# A minibinder interface on a bacterial ParB/Sulfiredoxin domain-containing protein

An arginine stood beside a glutamine on a helix of the target, a bacterial ParB/Sulfiredoxin domain-containing protein, offering both a positive charge and a long aliphatic stem. A 77-residue minibinder covering this site was varied by successive mutations, each made in the best design so far, here called the template. All structures and changes in binding were computed from modelled interfaces, and none was measured.

Target sequence: MISNSSIRITWIKPEIEEEQWEFSRHPAKQEYYQRHAIDWPEIVSASNQGELIPYPRSGELGTIKVSLSYHNYEDYSRYLAKAKRGYRLSYAKMENDLQRNGELTLKAPIILALADDGLLFSGYRRLCLAWNYGMVPYIWLVTLNAADRRKTTAVNAECEKEIPWESSSM

Starting binder sequence: SKEAILAEVRSMSEDDAFRFYDALMRYIRRLRRSGASKAEAEAAHDLSAGTYSILQAMYRRRKAASGDEDEDDEDDQ

Backbone model:
């Protein structure tokens, strides 16, 4: 008899500089950075002090509310139906490798957190894979320091942007 | 047979081929839970590898036809 304990995913610290391309993408991420006056060097510096944290399917991460997370996504098929073909192919490869080899090593998805306001910066297909297989993935939690930042509202005076992210929650 | 199944997959739409692949992954999970023989598991994995290759070819063909403006790669990994 083979159970989920006969397959496993090992989660390792991500290389934050490999993810720099993510910083300039996705309107909802840009809204998050703008809202908190976050720049890339700050993320890199904070990532050096990050930690691997289990991130169960419930999406609970203390009091932190994580934007762009699909933690409530109960049906991978619905996610795949919305996902672009390249993303489905990437997931298919990870799943095939996991099933064939019984094991897979993945860089932990990155969650940024400023106080209770979190953002899934990268890696939700990796989360979906783990959750679909009944596993608890680990994420790399990068905590930004709210006390060191004084927001000036002058930069935001004309910011009226469209809704930064249409929620996928029901 | 493997070859007959893969020939049918090649004739599917990309969406149907992905549905077949997803069903195959679920089948493989059931085989693991049931303690299937090594031969059954290897045959299933060989079929999944062949199906993945077909999906990859379908994707490449679609990208070539539409150019390289596919924003699908912007989703985080």
């Amino acid at each position: 008899m083979i159970s989920n304990s006969s397959i496993r995913i090992t989660w390792i610290k991500p290389e934050i500089e490999e993810e720099q391309w993510e910083f300039s993408r996705h309107p909802a991420k840009q809204e998050y950075y703008q809202r908190h006056a976050i720049d890339w060097p700050e993320i890199v510096s904070a990532s050096n002090q990050g930690e691997l944290i289990p991130y169960p399917r419930s999406g609970e991460l203390g009091t932190i509310k994580v934007s762009l997370s699909y933690h409530n996504y109960e049906d991978y098929s619905r996610y795949l139906a919305k996902a672009k073909r390249g993303y489905r192919l990437s997931y298919a490869k990870m799943e095939n490798d996991l099933q064939r080899n019984g094991e897979l090593t993945l860089k932990a998805p990155i969650i940024l957190a400023l106080a209770d306001d979190g953002l899934l910066f990268s890696g939700y297909r990796r989360l979906c894979l783990a959750w679909n297989y009944g596993m608890v993935p680990y994420i790399w939690l990068v905590t930004l320091n709210a006390a060191d930042r004084r927001k000036t509202t002058a930069v935001n005076a004309e910011c009226e942007k469209e809704i930064p992210w249409e929620s996928s929650s029901m | 047979s493997k070859e007959a199944i893969l020939a049918e997959v090649r004739s599917m739409s990309e969406d149907d081929a992905f549905r077949f692949y997803d069903a195959l992954m679920r089948y493989i999970r059931r085989l693991r839970r049931s303690g299937a023989s090594k031969a059954e598991a290897e045959a299933a994995h060989d079929l999944s590898a062949g199906t993945y290759s077909i999906l990859q070819a379908m994707y490449r063909r679609r990208k070539a036809a539409s150019g390289d403006e596919d924003e699908d790669d912007e989703d985080d990994q």

That arginine was the target's Arg100. Binder helices 2 and 3 lay along the target surface running from it, past Gln99 and Asn96, to a basic patch around Arg85 and Arg88. The binder's acidic tail reached the target's Tyr87 and Tyr124.

## The surface from Lys84 to Arg100

Trial 1 introduced p.Ala49Asp in helix 3, and predicted affinity increased. Alanine had only grazed the target's Asn96 and Arg100, whereas aspartate formed a hydrogen bond with the former and a salt bridge with the latter. A carboxylate probably suited these neighbouring donors, although contacts with the target's Arg88 also passed from the binder's Asp15 and Phe18 to its Tyr59. The variant became the template.

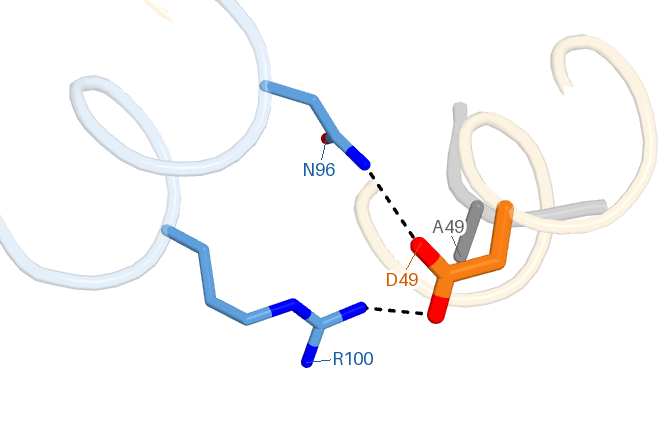
The p.Ala49Asp site, with the old side chain in gray, the new one in orange, and target Asn96 and Arg100 in blue. Here and below, any dashes link polar atoms that lie close in one sampled model; only those that persist from model to model count as bonds in the text.

In trial 2, p.Asp22Ala in helix 2 was expected to hurt greatly and was discarded. The aspartate had formed a salt bridge with the target's Lys84, despite lying near the like charge of its Glu95. With alanine, the binder could not be placed reliably, which suggested that the acid contributed more than the repulsion cost.

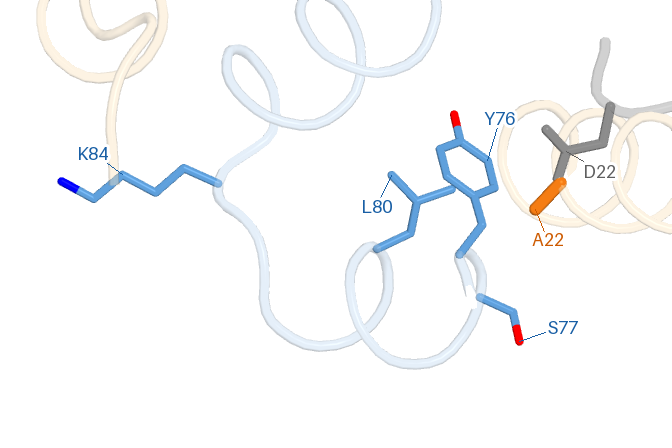
The p.Asp22Ala site, with target Tyr76, Ser77, Leu80 and Lys84.

With p.His45Asp in helix 3, in trial 3, predicted affinity decreased sharply, and the template was retained. Histidine had rested against the target's Gln99 and Arg100, but the variant had no dependable binding mode. A short, strongly hydrated acid may have been a poor packing partner, even beside an arginine.

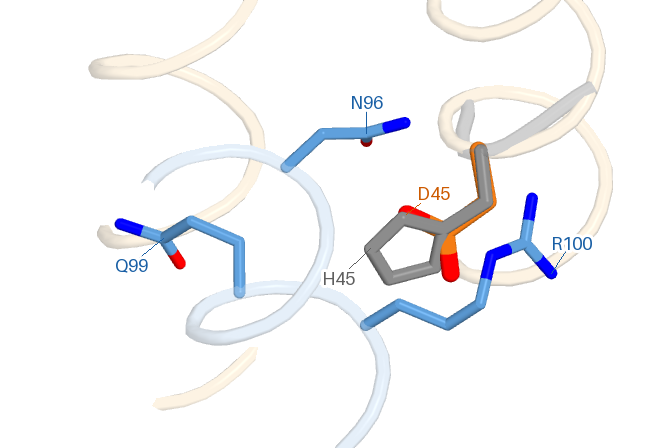
The p.His45Asp variant laid onto the earlier pose, with target Asn96, Gln99 and Arg100.

Trial 4 reversed a charge in helix 2 through p.Arg19Asp, giving what was expected to be a stronger binder. The arginine had lacked a steady partner, while aspartate formed a salt bridge with the target's Arg85. An acid plausibly complemented this basic patch better, and the mutation was carried forward.

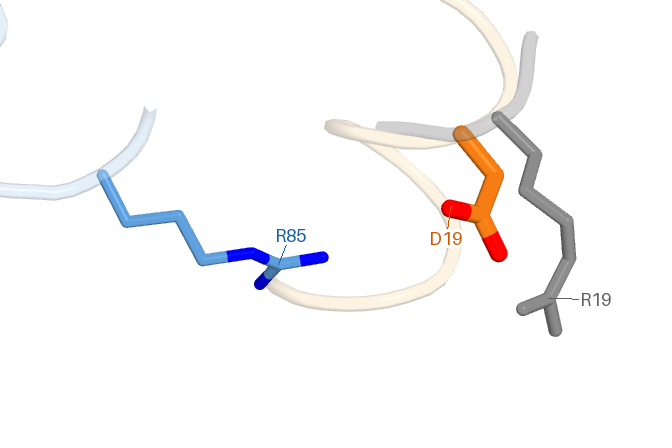
The p.Arg19Asp site, with target Arg85.

## Helix 2 and the tail

The mutation in trial 5, p.Arg29Val, was expected to hurt and was not kept. Arginine had reached from helix 2 to lie against the target's Tyr133; valine only brushed that ring and the target's Ile2, Asn4 and Gln99. The bridge from binder Asp19 to target Arg85 also disappeared. Shorter reach was a likely cause, perhaps compounded by valine's modest helix propensity.

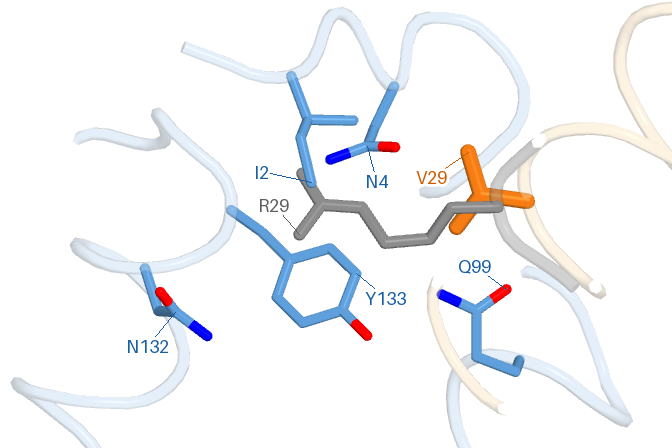
The p.Arg29Val site, with target Ile2, Asn4, Gln99, Asn132 and Tyr133.

Trial 6 tested p.Asp22Pro, and predicted affinity decreased steeply, leaving the template unchanged. Proline lost the bridge to the target's Lys84 and found no lasting partner. The binder shifted: its Phe18 moved from target Leu89 to Arg88, and its Glu14 replaced Asp19 in pairing with target Arg85. Proline may have distorted the helix, but the alanine result suggested that losing the acid was already costly.

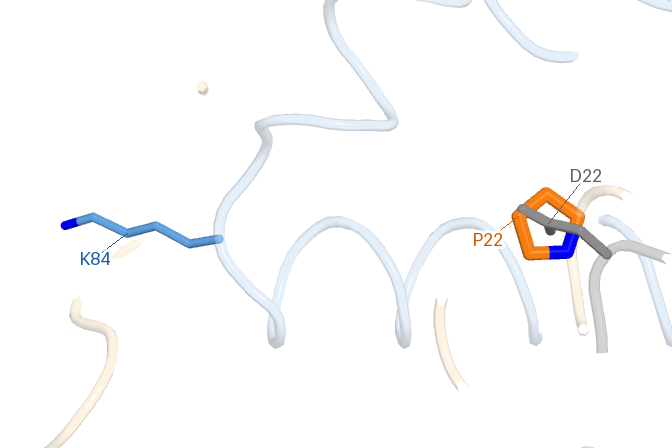
The p.Asp22Pro site, with target Lys84.

In the tail, p.Glu71Asn left predicted affinity essentially unchanged in trial 7 and was not adopted. Either side chain merely skimmed the target's Arg25, and new packing between binder Asp76 and target Tyr124 brought no evident benefit.

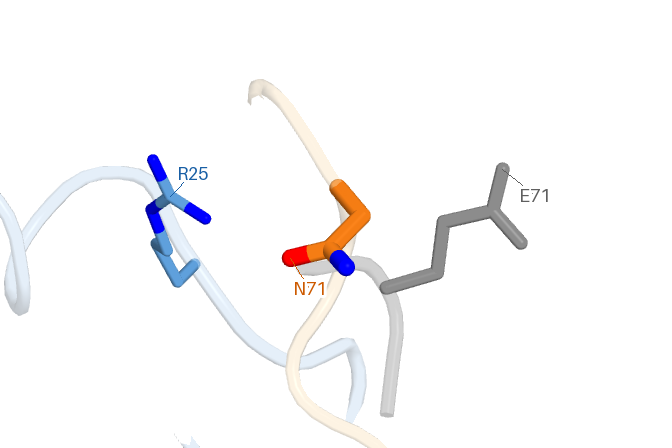
The p.Glu71Asn site and target Arg25, with the old binder laid onto the new pose.

The p.Met25Leu variant of trial 8 was expected to be a much weaker binder and was set aside. Methionine had packed from helix 2 against the target's Glu95, whereas leucine yielded no trustworthy pose. Since both are hydrophobic, the fit may have depended on methionine's flexible, unbranched shape.

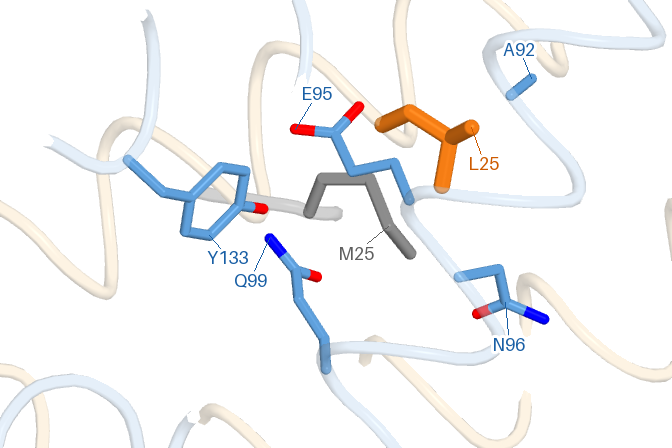
The p.Met25Leu site, with target Ala92, Glu95, Asn96, Gln99 and Tyr133.

Trial 9 introduced p.Asp22Gln, which was expected to hurt severely and was also dropped. The neutral amide removed the charge that had opposed the target's Glu95 and paired with its Lys84, and the binder's placement became uncertain. Together with alanine and proline, it pointed to a need for negative charge here, although aspartate's size may also have mattered.

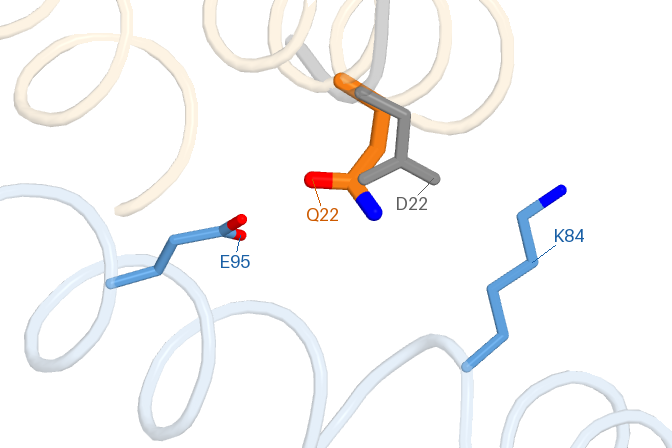
The p.Asp22Gln site, with target Lys84 and Glu95.

## Around the target's Gln99 and amino terminus

In trial 10, p.His45Leu increased predicted affinity and entered the template. Leucine preserved the packing against the target's Gln99 and Arg100. Elsewhere, binder Arg32 gained a hydrogen bond to target Gln99, and binder Glu74 settled against target Trp21 and Tyr87. Set beside the aspartate result, this suggested that position 45 served mainly to cover the aliphatic portions of polar target side chains.

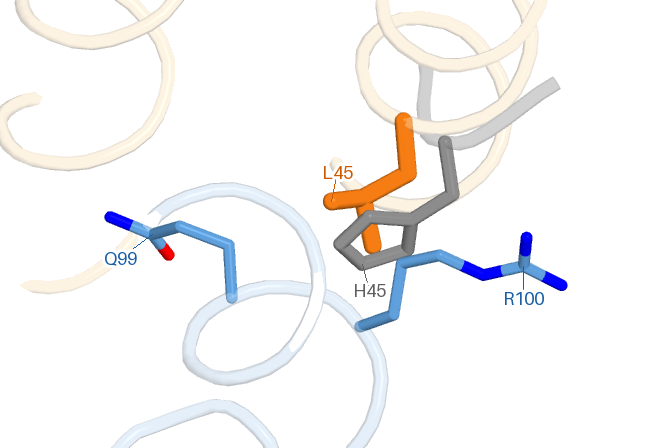
The p.His45Leu site, with target Gln99 and Arg100.

Trial 11 made p.Arg32Lys in helix 2; the product was expected to be a weaker binder and was not retained. Lysine still hydrogen-bonded to the backbone and side chain of the target's Gln99, but packed against target Gln99 and Trp165 instead of Asn4 and Ile7. The pose moved and the tail contacts rearranged. Positive charge alone apparently could not replace arginine's broad guanidinium group.

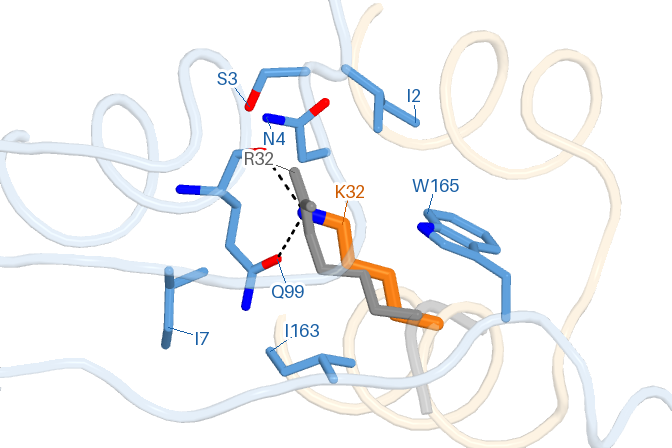
The p.Arg32Lys site, with target residues including Asn4, Ile7, Gln99 and Trp165.

The helix 3 mutation p.Ala41Leu, in trial 12, was expected to help and was carried forward. Alanine had made no persistent contact, while leucine reached the target's Ile2, probably burying more hydrophobic surface. Further away, binder Tyr21 gained a hydrogen bond to target Asn96, and binder Phe18 and Asp19 engaged target Arg88. Binder Asp22 drew away from target Lys84 and Glu95, so its particular pairing with that lysine appeared dispensable.

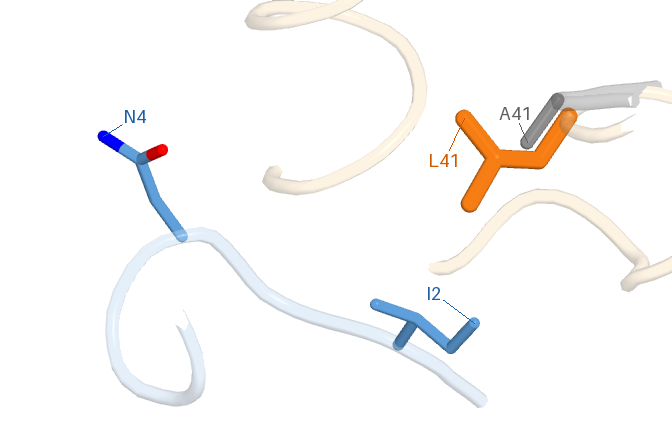
The p.Ala41Leu site, with target Ile2 and Asn4.

## The acidic tail

With p.Asp70Glu in trial 13, predicted affinity stayed about the same, and the template stood. Neither acid held a steady contact with the target, so the extra methylene presumably had little to act on.

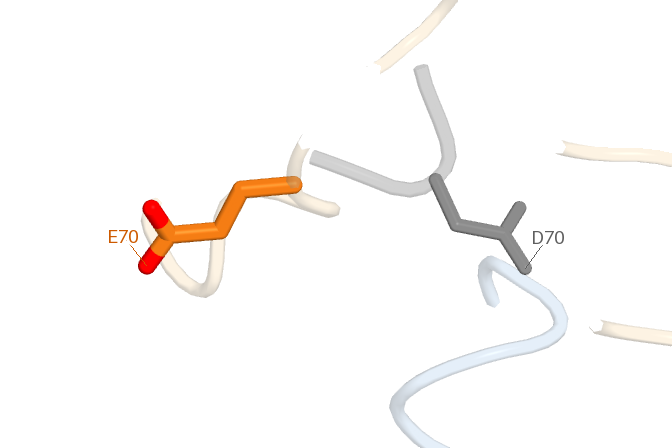
The p.Asp70Glu site, with the old binder laid onto the new pose and no target residue near enough to draw.

Trial 14 tested p.Asp72His, which was expected neither to help nor to hurt and was left out. Aspartate had made glancing contact with the target's Trp21 and Tyr87, and histidine had no regular partner. Binder Asp76 lost its packing against target Gly123 without apparent cost.

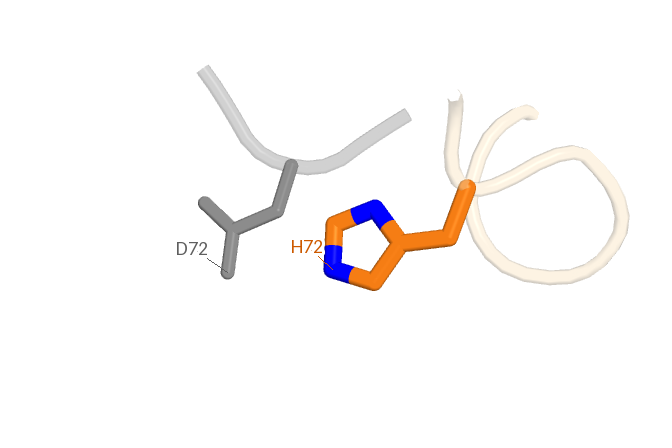
The p.Asp72His site, with the old binder laid onto the new pose and no target residue within drawing range.

The p.Glu71Tyr variant in trial 15 was expected to bind about as well as the template, which was kept. Glutamate had lacked a stable contact in this template, and tyrosine only brushed the target's Lys84. Binder Asp72 gained packing against target Tyr87 as binder Asp76 left target Gly123 and Tyr124, consistent with a tail that exchanged contacts easily.

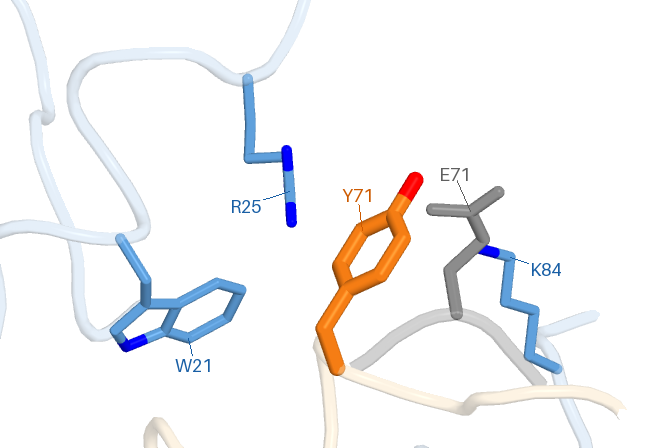
The p.Glu71Tyr site and target Trp21, Arg25 and Lys84, with the old binder laid onto the new pose.

## Beside the target's Ile2 and Ile7

In trial 16, p.Arg32Val greatly decreased predicted affinity and was rejected. Arginine had lain against the target's Ile7 and hydrogen-bonded to its Gln99; with valine, no reliable complex emerged. Valine lacks the reach and hydrogen-bond donors that lysine partly preserved, which could explain the larger penalty.

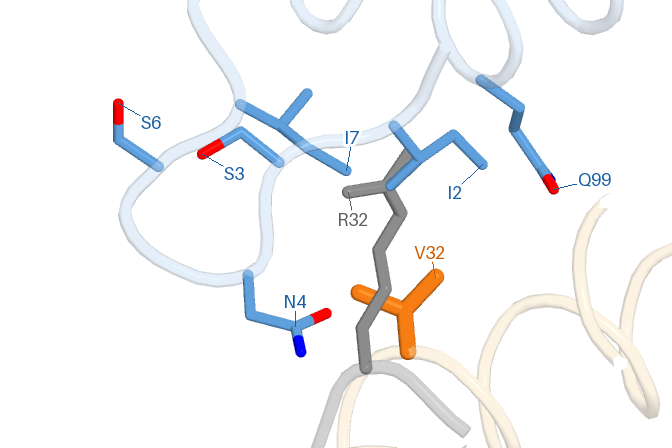
The p.Arg32Val site, with target residues including Asn4, Ile7 and Gln99.

Trial 17 introduced p.Leu41Arg, which was expected to hurt, so leucine remained. Arginine gave up the packing against the target's Ile2 without finding a steady partner, and binder Tyr21 lost its hydrogen bond to target Asn96. New contacts from binder Arg32 to target Asn4 and from binder Asp76 to target Tyr79 did not compensate. Taken with alanine, this implied that position 41 needed nonpolar character as well as length.

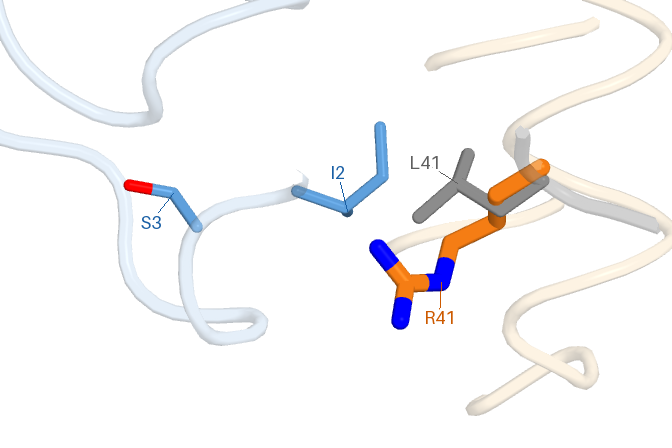
The p.Leu41Arg site, with target Ile2 and Ser3.

## The interface as a whole

The best design carried p.Arg19Asp + p.Ala41Leu + p.His45Leu + p.Ala49Asp. It was expected to be a far stronger binder than the starting design, and its interface was modelled with confidence.

Final binder sequence: SKEAILAEVRSMSEDDAFDFYDALMRYIRRLRRSGASKAELEAALDLSDGTYSILQAMYRRRKAASGDEDEDDEDDQ

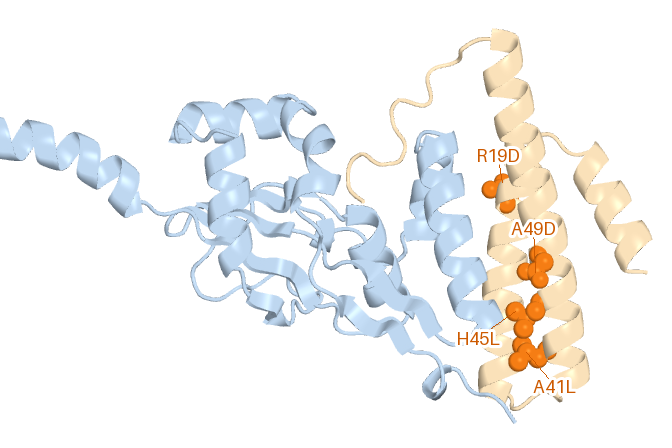
The final complex, with the target in pale blue, the binder in pale orange, and side chains that differ from the start as orange spheres.

The predictions favored acids where they could meet the target's basic groups. In the final model, binder Asp49 engaged target Asn96 and Arg100, while binder Asp19 and Asp22 paired with target Arg88. Packing positions favored nonpolar side chains: binder Leu45 against target Gln99 and Arg100, Leu41 against target Ile2, and the unbranched Met25 against target Glu95. Arginine was preferred at binder positions 29 and 32, reaching target Tyr133 from the former and target Ile7 and Gln99 from the latter. The binder's Phe18, Tyr21, Tyr52 and Tyr59 covered the target around Leu89 and Ala92, but their importance was untested.

Mutations at tail positions 70 to 72 made little predicted difference. Within the binder's helices, the predictions argued against removing the acid at 22, branching the side chain at 25, shortening the arginines at 29 and 32, and placing arginine at 19 or 41 or aspartate at 45.